The starting design is a 68-residue minibinder whose two helices lie against a helical stretch and neighbouring loops of its target, a polyketide cyclase from Pseudomonadota.

Target sequence: MATIWWEQAVAVPAAVAWAALRRVDRAQVLFSPVLVDGCMHGDIRELVFANGLQVKERIVSVDEQKRRVAYSAQGAPFEHHSASMQVVEDTRGGCRLIWVSDFLPDTLEEAVRPLVIEGAAAFAANLEAGHSLD

Starting binder: SSDEQYERMYRASIRTYKRLVRKTKRALASGKASRREARRLRRYLAWFQKMLRGTQRALARVLRRRNQ

Folding the sequences together gives this model.
């Protein structure tokens, strides 16, 4: 089993970052330009990457108290996928995004890691620029 | 700048996906993979190639912005 644990500093208050992250149906805006389109039906969001790759993700939990979203990518190439994004206060006036992704097969770790790093950077850049999710 | 950060990240990702594509092609070309293993490797190859092309396009967009 592979685990990617990535932390990204974000120069906005945790409440601001959470207000954006909790809108799970707007991930295509929040993670632009890594994501370019998306929609959500029930608890499944369909996302389109800039490369044209399409993925379906089940939203497992949106926890307001913990400021945490848990989700699972469905289907190939993963045999199993479970991930979470959580926003926590930083005592220095900003926040941190904690992105954890657990999956099988573990041979995919090297291929998945760039997506997490790029996505986290996009998340931070969009929030710090004050971009609207509308 | 954000564009400088994106360029660095995309160049690193491209190096990673190029390496994965080459490694997977070599494994397939070796003739040593079972039929089941070869099918799995072809699926991974297709995925890595898509990631490479998309990241190359993303880098191209950043470079055009920086030239404006």
């Amino acid at each position: 089993m592979a685990t990617i644990w990535w932390e990204q500093a974000v120069a906005v208050p945790a409440a601001v970052a959470w207000a954006a992250l909790r809108r799970v149906d707007r991930a295509q805006v929040l993670f632009s330009p890594v994501l370019v389109d998306g929609c959500m039906h029930g608890d499944i969001r369909e996302l389109v990457f800039a490369n044209g790759l399409q993925v379906k993700e089940r939203i497992v939990s949106v926890d307001e108290q913990k400021r945490r979203v848990a989700y699972s990518a469905q289907g190939a190439p993963f045999e199993h996928h479970s991930a979470s994004m959580q926003v926590v206060e930083d005592t220095r006036g900003g926040c941190r995004l904690i992105w954890v992704s657990d999956f099988l097969p573990d041979t995919l770790e090297e291929a998945v890691r760039p997506l997490v790093i790029e996505g986290a950077a996009a998340f931070a850049a969009n929030l710090e620029a004050g971009h609207s999710l509308d | 700048s954000s564009d400088e950060q994106y360029e660095r990240m995309y160049r690193a990702s491209i190096r990673t996906y190029k390496r994965l594509v080459r490694k997977t092609k070599r494994a397939l070309a070796s003739g040593k993979a079972s039929r089941r293993e070869a099918r799995r490797l072809r699926r991974y190859l297709a995925w890595f190639q898509k990631m490479l092309r998309g990241t190359q396009r993303a880098l191209a967009r950043v470079l055009r912005r920086r030239n404006q």

On the binder's first helix, Tyr6 rests on target Pro33, while Ser13, Tyr17 and Leu20 follow the target helix from Glu118 back to Glu110. On the second, Tyr44, Trp47 and Phe48 gather around target Leu108.

All structures and outcomes here are computed predictions, plausible but untested by experiment. Each mutant is compared with the parent sequence, meaning the best design so far.

## Positions 5 and 9

Q: Binder Gln5 grazes target Ala121, and Met9 lies against target Ile117, Glu118 and Ala121. What does leucine in place of both do?

A: The pair is expected to help, and this mutant becomes the parent sequence. Leu5 still grazes Ala121, and Leu9 rests on Glu118 alone. Binder Tyr6, Thr16 and Tyr44 gain contacts with target Ala122, Pro114 and Pro105, respectively. The helices may settle better, though neither mutation can be credited separately.

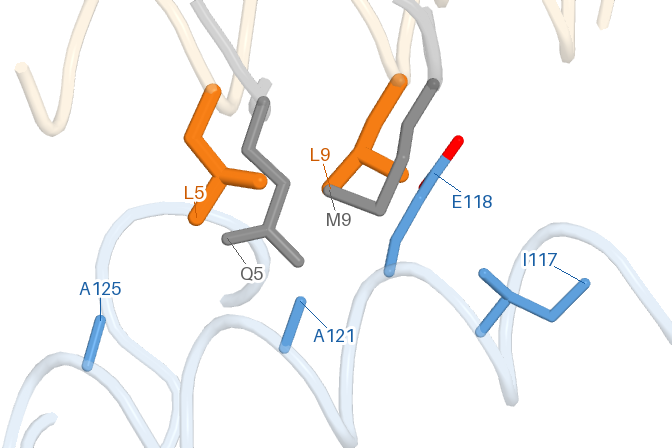
Leucine in place of Gln5 and Met9, with old side chains gray, new ones orange, and target Ile117, Glu118, Ala121 and Ala125 blue. Each close-up shows one of several predicted models, with close polar atoms joined by dashes; only those that persist from model to model count as bonds in the text.

## Positions 13 and 19

Q: Binder Ser13 hydrogen-bonds to target Glu118, and Arg19 forms a salt bridge with target Glu110. What about lysine in place of Ser13 and methionine in place of Arg19?

A: Together they are expected to hurt badly. The binder adopts another pose, with Lys13 touching target Val36 and pairing with Asp37, and Met19 skimming target Ala50, Asn51 and Gly52. Lysine may not fit the original interface, but its effect is not isolated.

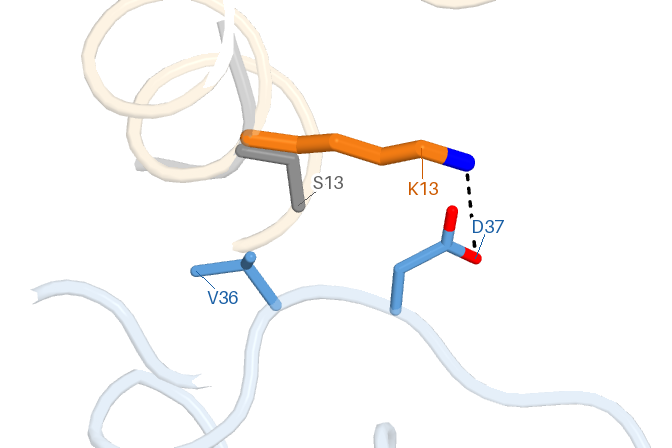
Lysine in place of Ser13 near target Val36 and Asp37, with the old binder laid onto the new pose.

## Glutamine at 40

Q: Arg40, on the binder's second helix, has no lasting target contact. Does glutamine in place of Arg40 matter?

A: Little change is expected, and the parent sequence stays. Glutamine makes no steady contact either, so the charge here seems dispensable.

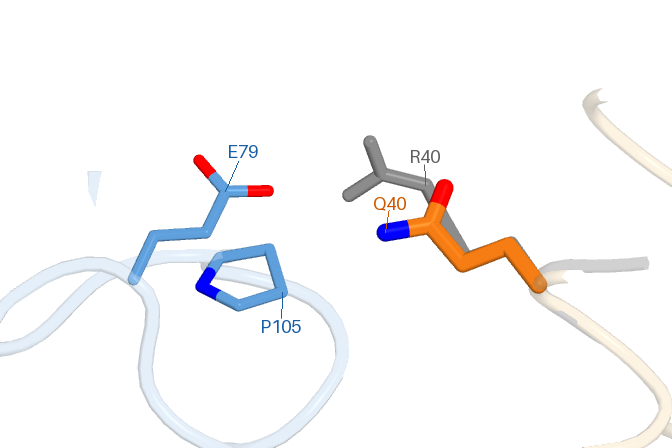
Glutamine in place of Arg40, with target Glu79 and Pro105.

## Positions 16 and 54

Q: Binder Thr16 leans on target Pro114, and Gly54 brushes target Ala50 and Asn51. What follows from arginine in place of Thr16 and tyrosine in place of Gly54?

A: This is expected to hurt greatly. The binder cannot be placed reliably, so its new contacts are unknown. Both mutations add bulk, and either could crowd the interface.

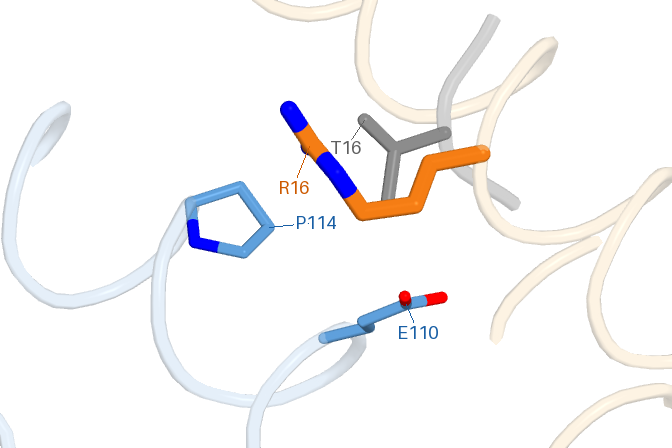
Arginine in place of Thr16, with target Glu110 and Pro114.

## Positions 5 and 44

Q: Binder Leu5 just reaches target Ala121, while Tyr44 covers target Pro105 and Leu108. How does a mutant fare with glutamine in place of Leu5 and alanine in place of Tyr44?

A: These mutations are expected to hurt considerably. Gln5 keeps the faint touch, but Ala44 has no steady partner. Binder Leu9 gains target Ile117, while binder Thr16 and Ala58 leave target Pro114 and Ala50. Losing the aromatic cover is a plausible cause, though the reversal at position 5 may contribute.

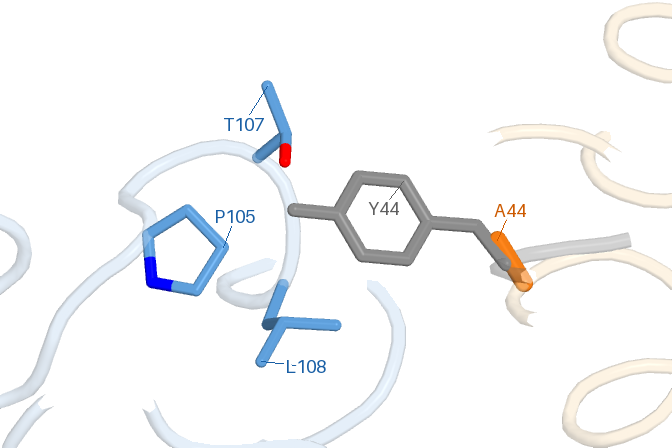
Alanine in place of Tyr44, with target Pro105, Thr107 and Leu108.

## Glutamate at 20

Q: Binder Leu20 sits against target Glu110 and Ala111. What happens with glutamate in place of Leu20?

A: It is expected to hurt severely. No dependable pose emerges, probably because a negative charge replaces nonpolar packing beside the acidic Glu110.

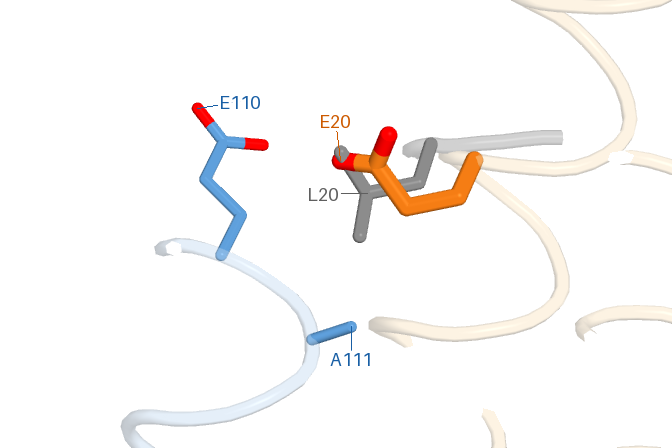
Glutamate in place of Leu20, with target Glu110 and Ala111.

## Arginine at 5

Q: Binder Leu5 makes only light contact with target Ala121. What does arginine in place of Leu5 bring?

A: Arginine is expected to hurt. It lies more fully against Ala121, but binder Thr16 loses target Pro114. Closer contact at this end may disturb the fit farther along the helix.

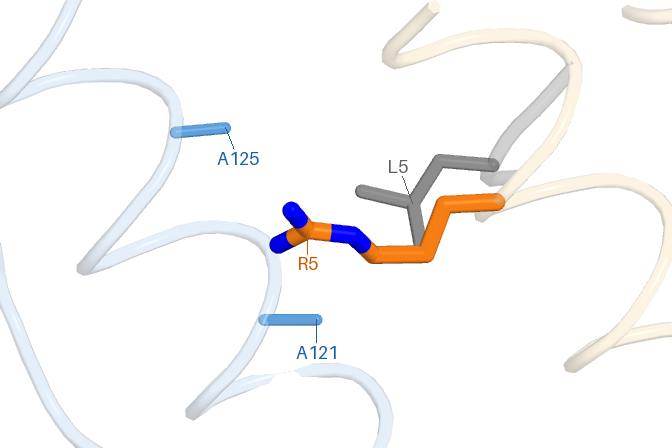
Arginine in place of Leu5, with target Ala121 and Ala125.

## Leucine at 54

Q: Binder Gly54 skims the target loop at Ala50 and Asn51. What is the effect of leucine in place of Gly54?

A: Even alone, this mutation is expected to hurt greatly. The binder's placement becomes uncertain. Glycine has no side chain, and the helix may pass too near the loop to accommodate a large one.

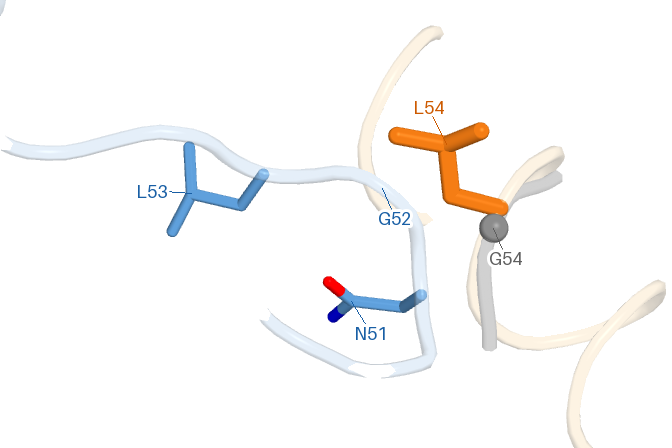
Leucine in place of Gly54, with target Asn51, Gly52 and Leu53.

## Isoleucine at 17

Q: Binder Tyr17 lies across target Ala111 and Pro114 and hydrogen-bonds to the Ala111 backbone. How does isoleucine in place of Tyr17 compare?

A: The swap is expected to hurt. Ile17 holds no steady contact, and binder Thr16 and Ala58 lose target Pro114 and Ala50. Binder Tyr44, Lys50 and Met51 pick up target Pro77, Leu53 and Ala111, respectively, but these apparently cannot make up for tyrosine's reach and hydroxyl group.

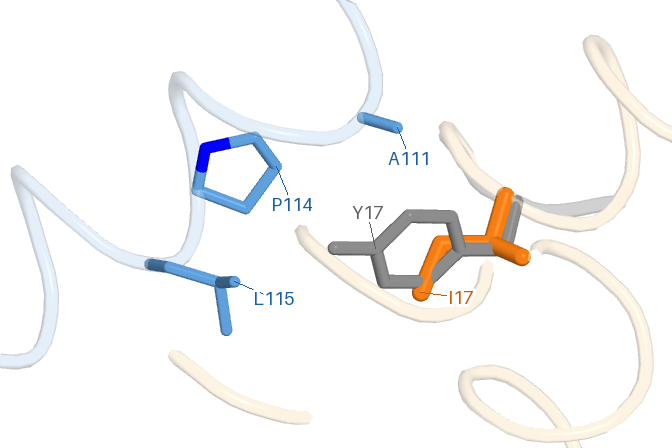
Isoleucine in place of Tyr17, with target Ala111, Pro114 and Leu115.

## Glutamine at 13

Q: Binder Ser13 offers a hydrogen bond to target Glu118. What comes of glutamine in place of Ser13?

A: It is expected to hurt badly. Gln13 keeps the bond, and binder Tyr10 also bonds to Glu118. However, Gln13 now presses on target Pro114 while binder Tyr17 loses that contact, suggesting that the longer side chain displaces a useful neighbour.

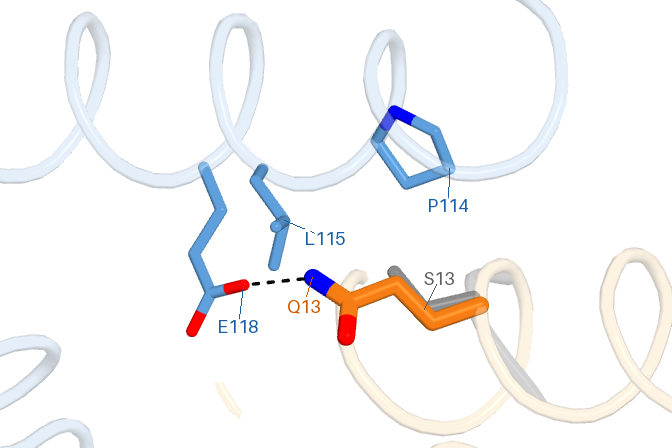
Glutamine in place of Ser13, with target Pro114, Leu115 and Glu118.

## Positions 6 and 10

Q: Binder Tyr6 touches target Pro33 and Ala122, and Tyr10 rests on target Glu118. What about lysine in place of Tyr6 with tryptophan in place of Tyr10?

A: The combination is expected to hurt severely, and it leaves no trustworthy pose. Lost ring packing at 6, extra bulk at 10, or both could be responsible.

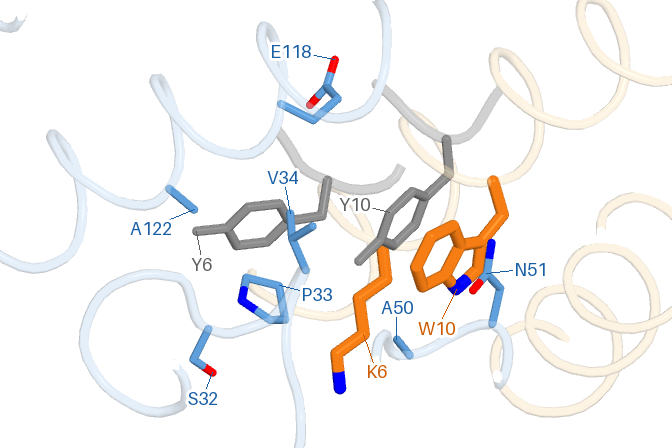
Lysine in place of Tyr6 and tryptophan in place of Tyr10, with target residues including Pro33, Val34, Glu118 and Ala122.

## Lysine at 40

Q: Binder Arg40 has no regular partner on the target. What does lysine in place of Arg40 do?

A: It is expected to make little difference and is not kept. Lysine preserves the charge and likewise finds no steady contact.

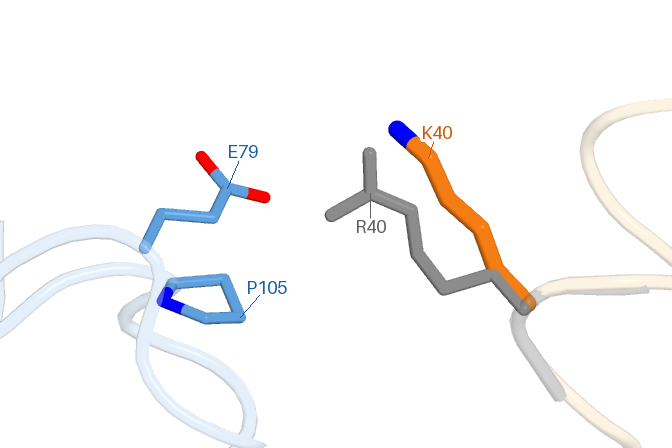
Lysine in place of Arg40, with target Glu79 and Pro105.

## Asparagine at 55

Q: Binder Thr55 lightly touches target Asn51. How does asparagine in place of Thr55 fare?

A: This modest change is expected to hurt a great deal. Asn55 brushes target Asn51 and Glu118, and binder Ala58 loses target Ala50. The contacts hardly explain so large an effect, though asparagine's greater polarity may play a part.

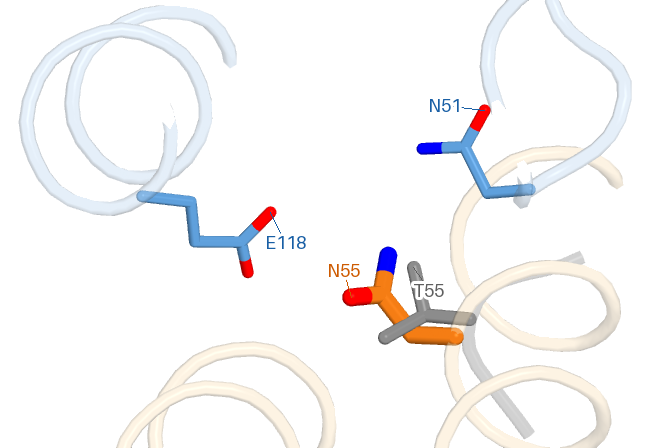
Asparagine in place of Thr55, with target Asn51 and Glu118.

## Isoleucine at 54

Q: With binder Gly54 grazing target Ala50 and Asn51, what follows from isoleucine in place of Gly54?

A: Like leucine, isoleucine is expected to hurt greatly. The pose is again unresolved, strengthening the inference that there is little room beside this loop.

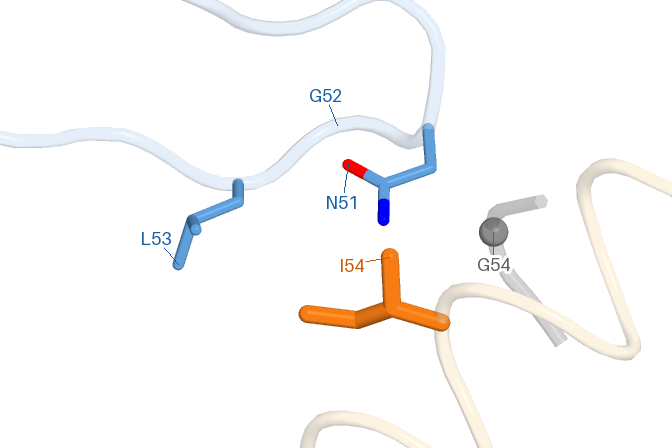
Isoleucine in place of Gly54, with target Asn51, Gly52 and Leu53.

## Positions 19 and 61

Q: Binder Arg19 pairs with target Glu110, and Arg61 hydrogen-bonds to the backbone of target Ala50. What happens with isoleucine in place of Arg19 and glutamine in place of Arg61?

A: The expected effect is roughly neutral, and the parent sequence stays. Neither new residue holds on to the target, and binder Ala58 loses Ala50. The arginines' bonds may add little, perhaps because water competes for them.

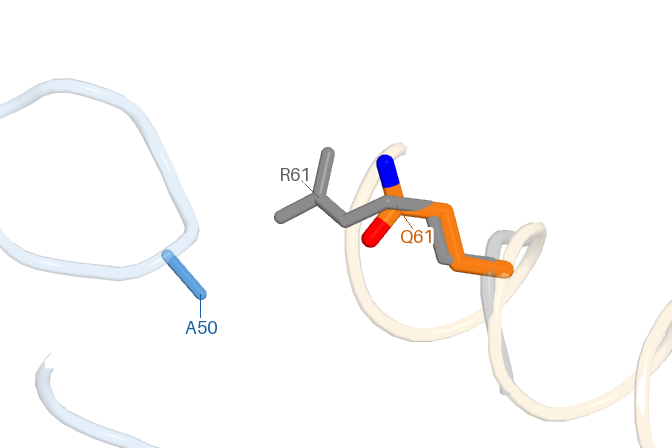
Glutamine in place of Arg61, with target Ala50.

## Glutamate at 9

Q: Binder Leu9 lies against target Glu118. What is the effect of glutamate in place of Leu9?

A: Glutamate is expected to hurt sharply. It only grazes target Ile117 and Glu118, while binder Thr16 and Ala58 part from target Pro114 and Ala50. Repulsion from Glu118 is a likely reason.

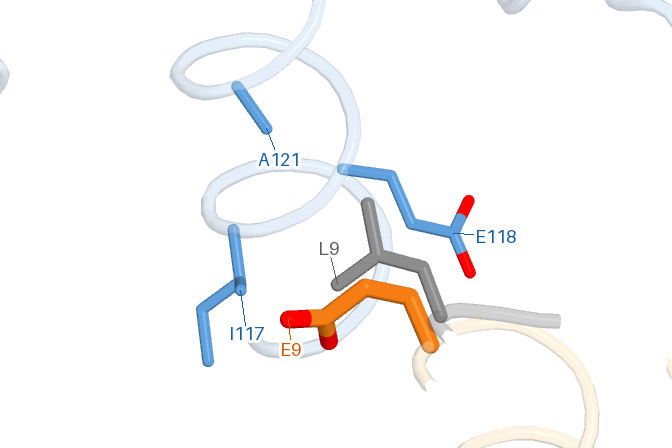
Glutamate in place of Leu9, with target Ile117, Glu118 and Ala121.

## Alanine at 13

Q: Binder Ser13 is hydrogen-bonded to target Glu118. What comes of alanine in place of Ser13?

A: Alanine is expected to help, and this mutant becomes the parent sequence. The bond disappears, but Ala13 nestles against target Pro114 and binder Tyr6 gains target Val34. Given the lysine and glutamine mutants, small size seems to matter more here than hydrogen bonding. Alanine may also steady the helix.

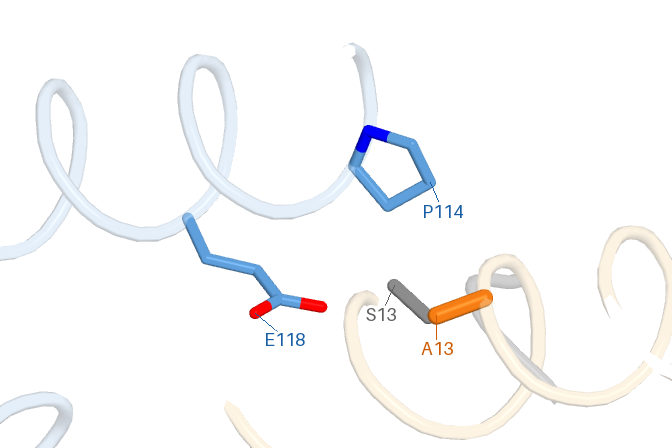
Alanine in place of Ser13, with target Pro114 and Glu118.

## Methionine at 66

Q: Arg66, near the binder's C-terminus, makes no sustained target contact. Does methionine in place of Arg66 matter?

A: No appreciable change is expected, so arginine stays. Methionine also appears too distant to engage the target.

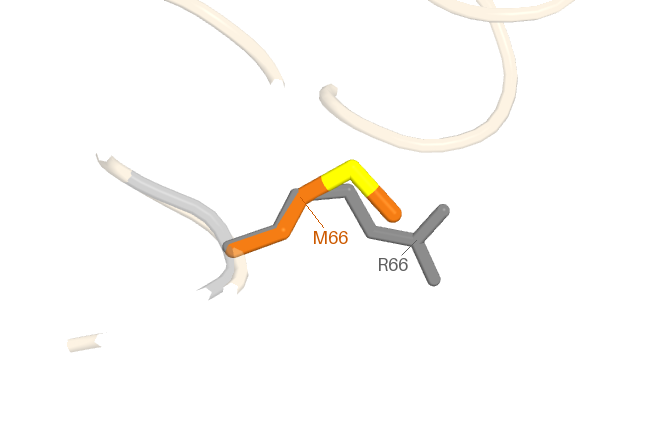
Methionine in place of Arg66, with no target residue near enough to draw.

## Phenylalanine at 5

Q: Binder Leu5 still only brushes target Ala121. What does phenylalanine in place of Leu5 bring?

A: The mutation is expected to hurt. Phe5 settles on target Ile117 and Ala121, binder Leu9 and Tyr44 gain target Ile117 and Pro77, and binder Tyr10 hydrogen-bonds to target Glu118. Yet binder Tyr6 loses target Pro33, Val34 and Ala122, which may outweigh those gains.

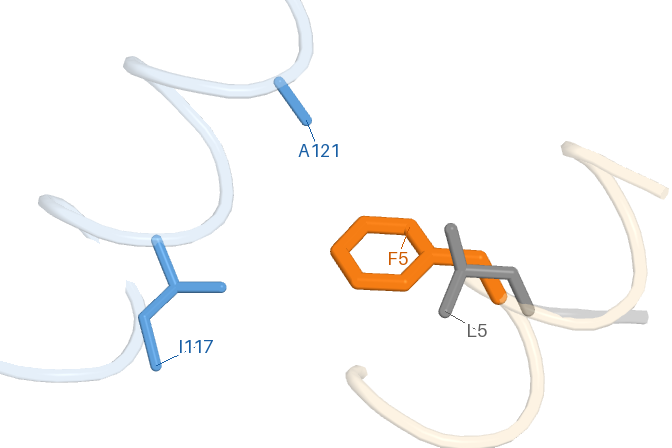
Phenylalanine in place of Leu5 near target Ile117 and Ala121, with the old binder laid onto the new pose.

## What the target wants

The best design carries leucine in place of Gln5 and Met9, and alanine in place of Ser13. It is predicted to be far better than the start, and its interface is modelled with confidence.

Final binder: SSDELYERLYRAAIRTYKRLVRKTKRALASGKASRREARRLRRYLAWFQKMLRGTQRALARVLRRRNQ

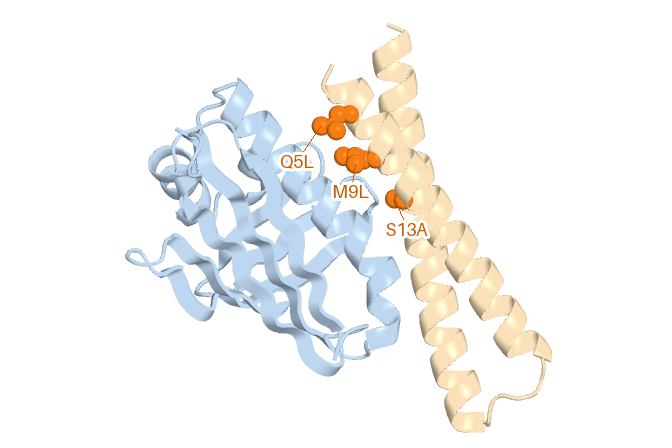
The final complex, with the target pale blue, the binder pale orange, and side chains that differ from the start as orange spheres.

On the binder's first helix, the predictions favor a small alanine at 13 against target Pro114, tyrosine at 17 reaching the backbone of target Ala111, and nonpolar leucines at 9 and 20. Leucine is preferred to arginine or phenylalanine at 5. The rings of binder Tyr6, Tyr10 and Tyr44 look worth keeping, although each is changed only alongside another mutation.

On the second helix, the predictions favor Gly54 and Thr55 beside target Asn51. Binder Trp47 and Phe48 cover target Leu108 and Ala111, and binder Met51 meets target Leu53 and Leu115, forming a hydrophobic patch that no mutant tests directly. The binder's arginines at 19, 40, 61 and 66 tolerate the replacements tried.

The predictions disfavor acidic side chains facing target Glu110 or Glu118, bulk at binder positions 13 and 54, and new contacts that come at the expense of existing aromatic packing.